# Designing a minibinder for a Planctomycetota ATPase

The target is an ATPase from Planctomycetota.

Target sequence: MSYYVVADEDTVLGFRYAGVGGEVVEGSEQAREVFQRVCDSGKYDIVILTEVVANSIRDAVNRVRFEVQEPIVVEVPDASGPTPGRADLLKLIREAVGLRL

Starting binder: DDIIYFILRLLGQMVAMLRIKKGGASQRIIDFLERELDRVEREMEEQGETDPYLKSRLESLMRMVRDVREANQ

Modelled complex:
Amino acid sequence: MSYYVVADEDTVLGFRYAGVGGEVVEGSEQAREVFQRVCDSGKYDIVILTEVVANSIRDAVNRVRFEVQEPIVVEVPDASGPTPGRADLLKLIREAVGLRL
Amino acid sequence: DDIIYFILRLLGQMVAMLRIKKGGASQRIIDFLERELDRVEREMEEQGETDPYLKSRLESLMRMVRDVREANQ
């Protein structure tokens, strides 16, 4: 099972601690370019986006979700969200990826 | 603790996408989700988790994955 994260720096770092590769993006233009390249590569089963990133490219995300078989796109809260604190986010990421390991 | 809730939310997103994927669901991802849902069930038993919402959510997701597998045949 192959994962890739397209998110802000803190989120990518958190997943990297769990052995999941990813790419940091800033702004919707970079997010769209990276997301399309990653999805078109055919290398990944699951692509993880923060909600902020996914919202900035919602049309591209919806196309992948509904019109192609792979990858599956999953959205997680970003590290700056009001619900999880940074320590809580890192713990949640570790546990979620630990189910794979 | 919110870890089980977070994990079920992520797995739920994956299950929902499998149900609507054009061209049918990937067998590899179906197998993964069955394994992960079984793992969550064992973790809930080990922790003594009794929240009826979490248990009902887990059972619903397991049923949905089974239905996706059968439809994919």

All structures and changes in binding described here are computed predictions, not measurements.

## The binder's loop and the start of helix 1

What does K22→P do in the binder's loop? The starting design has no reliable pose, so K22 has no known partners. The result is a predicted gain, and this variant becomes the working design. P22 rests against the target's E67, V68 and Q69. Proline may suit the turn, or removing lysine may be what helps.

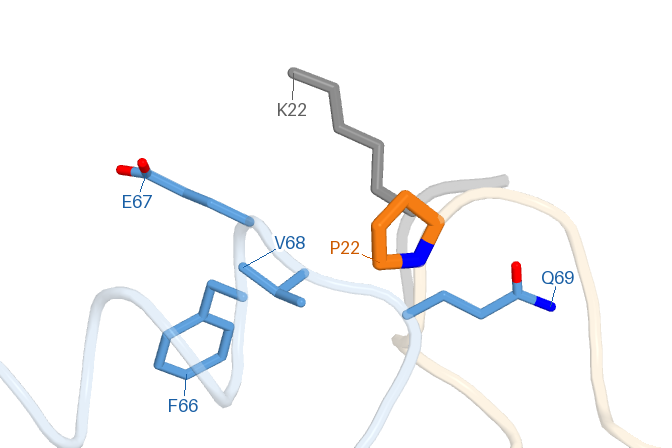
K22→P near the target's F66, E67, V68 and Q69, with the old side chain gray, the new one orange and target residues blue. Dashes in these pictures mark polar contacts in a single prediction; the description keeps to bonds found in a majority of the models.

How does I3→F fare in helix 1, where the binder's isoleucine touches the target's L92 and E95? It brings a predicted loss and is dropped. With no dependable pose, there are no contacts to explain why.

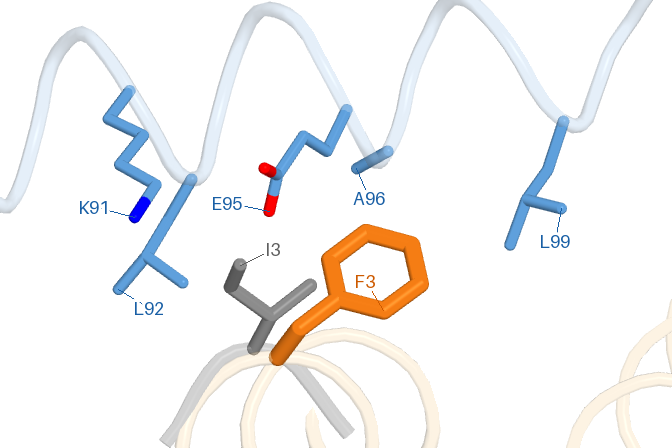
I3→F near the target's L92, E95 and L99.

What about F6→W + R39→V? The binder's F6 lies against the target's L92 and A96, while R39, in helix 2, hydrogen-bonds to the backbone of target L99. The pair gives a predicted loss and an uncertain pose. Tryptophan may be too bulky, or the hydrogen bond may be missed, as valine's side chain cannot make one.

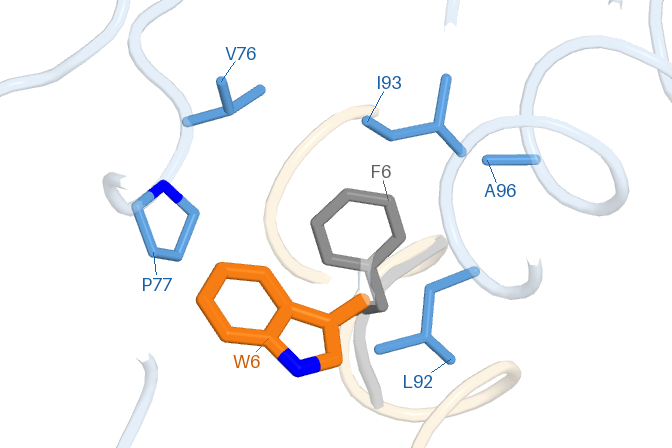
F6→W, laid onto the earlier pose, near the target's L92, I93 and A96.

## Around the target's I72

What happens with M17→Q + I29→Y? The binder's M17, in helix 1, touches the target's R65 and I72, and I29, in helix 2, touches target M1 and I72. A large predicted gain makes this the working design.

Both positions keep their partners and add a hydrogen bond to the target's backbone, Q17 at V73 and Y29 at D45. Y29 also reaches target E70, which forms a salt bridge with binder R28, while P22 leaves target Q69. Polar tips that satisfy exposed backbone probably help, though neither mutation can take the credit alone.

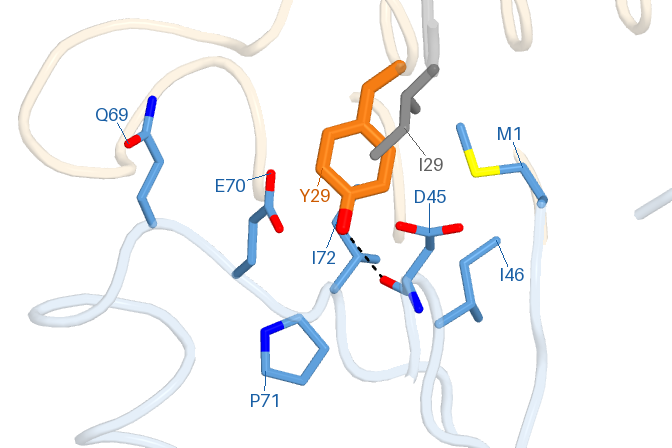
I29→Y near the target's M1, D45, E70 and I72.

Does I20→A matter, given that the binder's isoleucine leans on the target's F66? Predicted binding holds steady, and I20 stays. Alanine still reaches F66, and contacts shift a little elsewhere, so bulk seems unnecessary here.

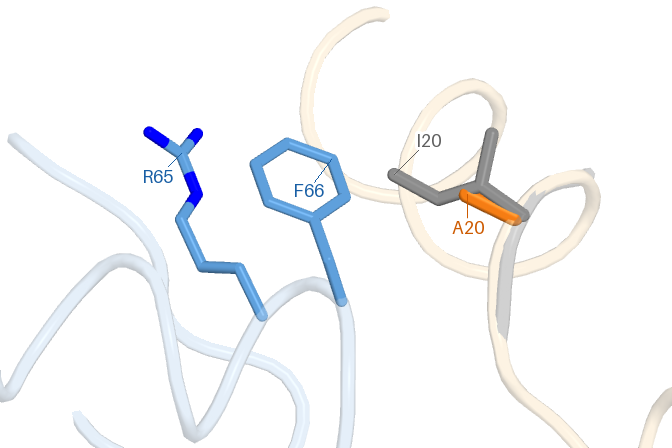
I20→A beside the target's R65 and F66.

And K21→A? This lysine in the binder's loop hydrogen-bonds to the backbone of the target's V64, V68 and P71, and lies along Q69 and I72. The predicted loss is large, and no reliable pose remains. Lysine's charged tip probably anchors the loop among backbone carbonyls, which alanine cannot do.

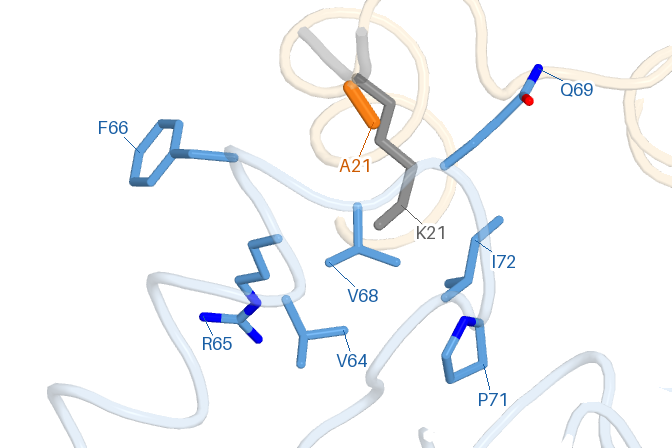
K21→A, laid onto the earlier pose, near the target's V64, V68 and P71.

What does S26→P do, at a binder loop position that only grazes the target's Q69 and E70? There is no real predicted change, so serine remains. Proline sits more closely against both, and the backbone of binder G23 hydrogen-bonds to Q69, but these additions apparently count for little.

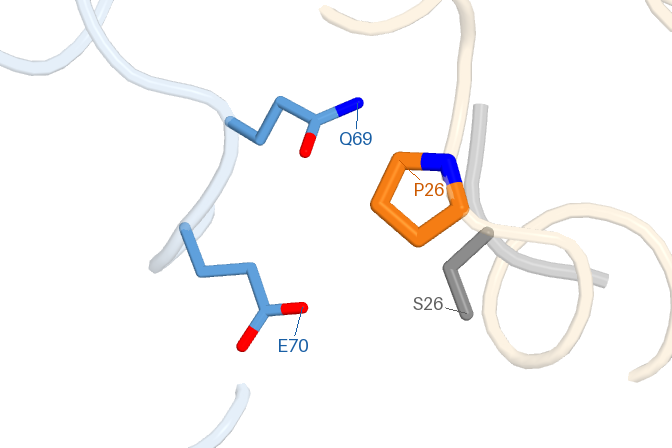
S26→P beside the target's Q69 and E70.

## Helix 1 along the target's strand

How does Q13→Y + Q17→D turn out? The binder's Q13 touches the target's V74 and E75 and hydrogen-bonds to the E75 backbone. Q17 bonds likewise to target V73 and touches R65 and I72. A large predicted loss follows, with no trustworthy pose. Glutamine's amide can both donate and accept hydrogen bonds, which suits a strand edge. Tyrosine is bulkier, and aspartate is shorter and normally cannot donate, so either could disrupt the pairing.

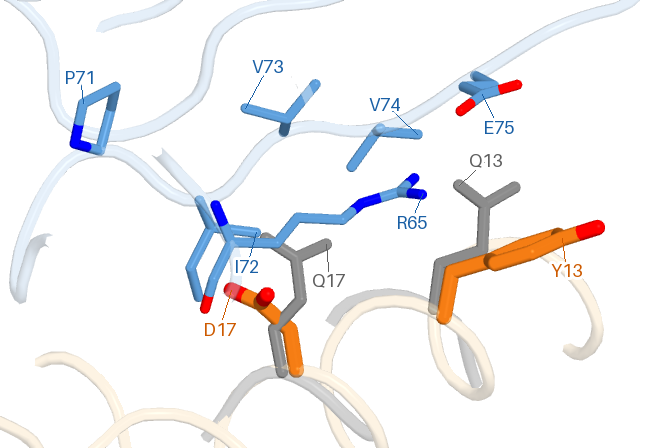
Q13→Y + Q17→D, laid onto the earlier pose, along the target's I72, V73, V74 and E75.

What comes of L10→K + Q13→R? The binder's L10 sits on the target's V74, beside Q13 and its bond to the E75 backbone. This variant shows a large predicted loss and fails to settle into a pose. Burying lysine's charge against a hydrophobic surface is a plausible cause, as is replacing the glutamine.

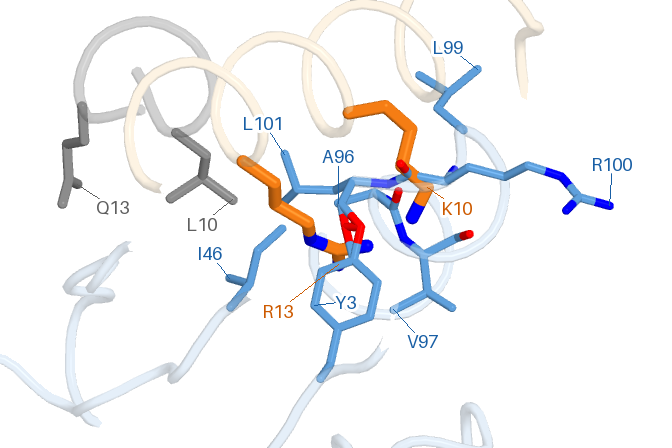
L10→K + Q13→R, laid onto the earlier pose, near the target's Y3, I46, L99 and L101.

## Toward the target's C-terminus

Does I20→M + R39→K make a difference? The binder's I20 touches the target's F66, and R39 now sits close to the like charge of target R100. The prediction is essentially unchanged, and neither mutation is kept. Methionine still meets F66, while lysine only brushes target L99 and R100. Both swaps preserve the general chemistry, which may explain the indifference.

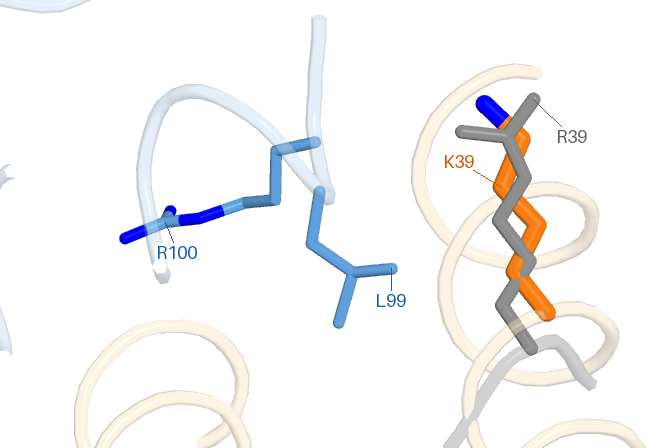
R39→K near the target's L99 and R100.

What does I3→F do in the current working design, where isoleucine still touches the target's L92 and E95? This time there is neither a predicted gain nor a loss, and I3 stays. The ring keeps both partners and adds target L99. Perhaps the interface containing Q17 and Y29 tolerates a swap that the earlier one could not.

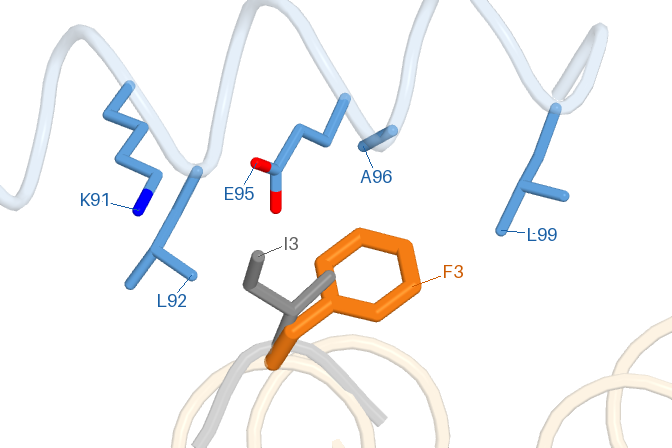
I3→F near the target's L92, E95, A96 and L99.

How about L10→F + M14→I? Both binder residues touch the target's V74, and M14 also meets I46 and I72. The outcome is a large predicted loss. The pose shifts, with F10 reaching target Y3, I46, I48, V74 and L101, and I14 losing V74. The binder also gives up contacts from Q13 to target E75, G24 to Q69 and R28 to M1. The larger ring or the branched isoleucine may push the helix out of position, so a side chain with more neighbors need not mean a better fit.

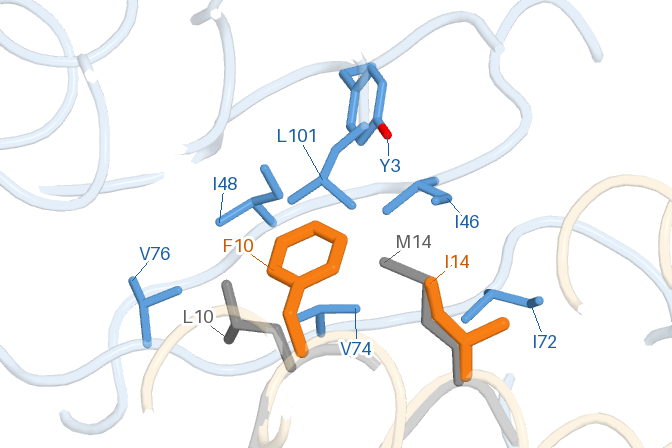
L10→F + M14→I near the target's Y3, I46, I48, I72, V74 and L101.

## The binder's loop and its flanking helices

What follows from F6→L + K21→W? The binder's F6 covers the target's L92 and A96, and K21 bonds to the backbone of target V64, V68 and P71. Predicted binding suffers a large loss, and the pose becomes unreliable. Since alanine at 21 was costly by itself, removing lysine could be explanation enough, leaving the effect of L6 unknown.

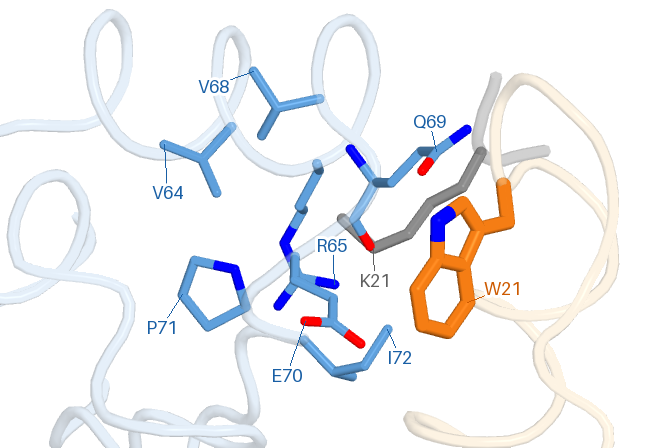
K21→W near the target's V64, V68 and P71.

Does R35→N register, in a part of the binder's helix 2 with no lasting target contact? It makes little predicted difference and is set aside. Asparagine finds no steady partner either, consistent with a position outside the interface.

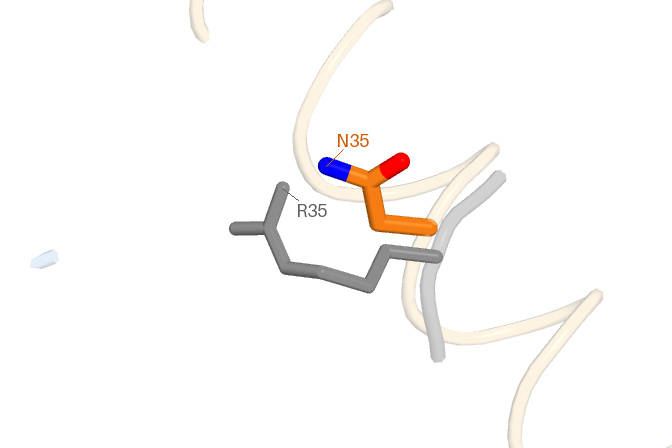
R35→N, with no target residue close enough to be drawn.

What about Q13→S + Q17→E, at the binder glutamines that bond to the backbone of the target's E75 and V73? The answer is a predicted loss. S13 only skims target V74, and E17 forms a salt bridge with target R65, but both backbone hydrogen bonds are gone. The new charge pair apparently cannot make up for them.

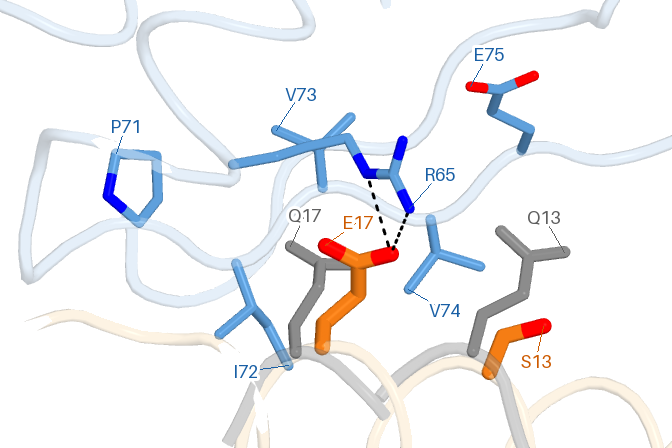
Q13→S + Q17→E near the target's R65, V73, V74 and E75.

How does P22→G fare, where the binder's proline rests on the target's E67 and V68? The prediction stays about level, and proline is retained. Glycine makes no steady contact, and a few others lapse, including the bond from binder K21 to target P71. Proline's packing thus seems dispensable here. The earlier gain may have come from removing K22, or both proline and glycine may suit this turn.

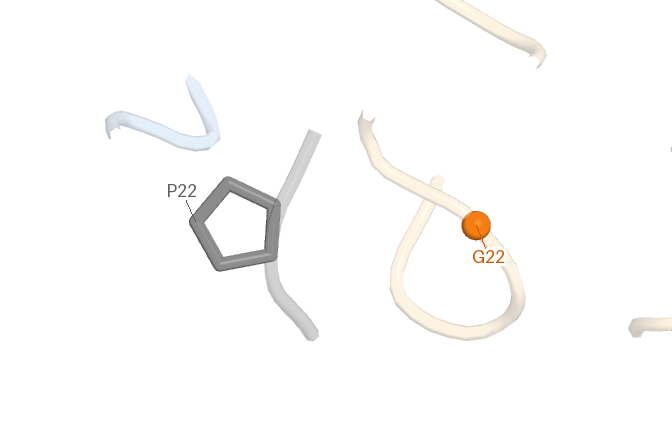
P22→G, with the old binder laid onto the new pose and no target residue close enough to be drawn.

## What the target wants

The best design carries M17→Q + K22→P + I29→Y. It has a confidently modelled interface and a large predicted gain over the start.

Final binder: DDIIYFILRLLGQMVAQLRIKPGGASQRYIDFLERELDRVEREMEEQGETDPYLKSRLESLMRMVRDVREANQ

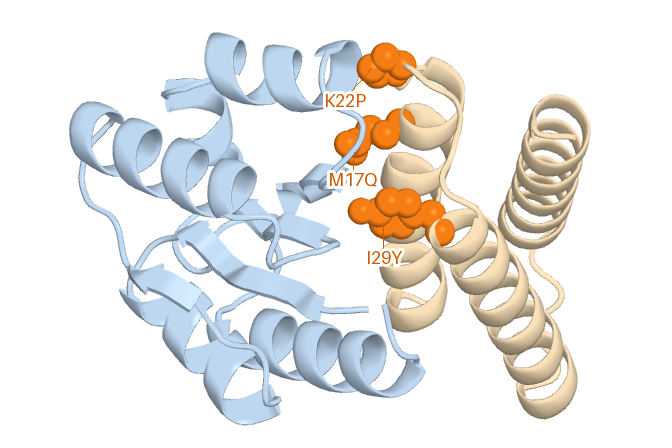
The final complex, with the target pale blue, the binder pale orange and side chains that differ from the start as orange spheres.

The predictions favor polar side chains that reach the target's exposed backbone. On the binder, that means lysine at 21 for the target's V64, V68 and P71, glutamines at 13 and 17 for its E75 and V73, and tyrosine at 29 for its D45. The evidence is most direct for K21, since the others changed only in pairs.

Alongside these, the predictions favor keeping the binder's L10 and M14 against the hydrophobic surface around target V74, and F6 against target L92 and A96. Binder R28, itself never varied, pairs with the target's D45 and E70. Positions 20, 26, 35 and, in the final setting, 3 accept the substitutions tried, and 22 takes proline or glycine.

The changes to avoid, by these predictions, are replacing K21 and trading the glutamines' backbone bonds for bulk or a salt bridge. Charge or extra bulk at binder position 10 also looks risky, though each was tried only with a second mutation.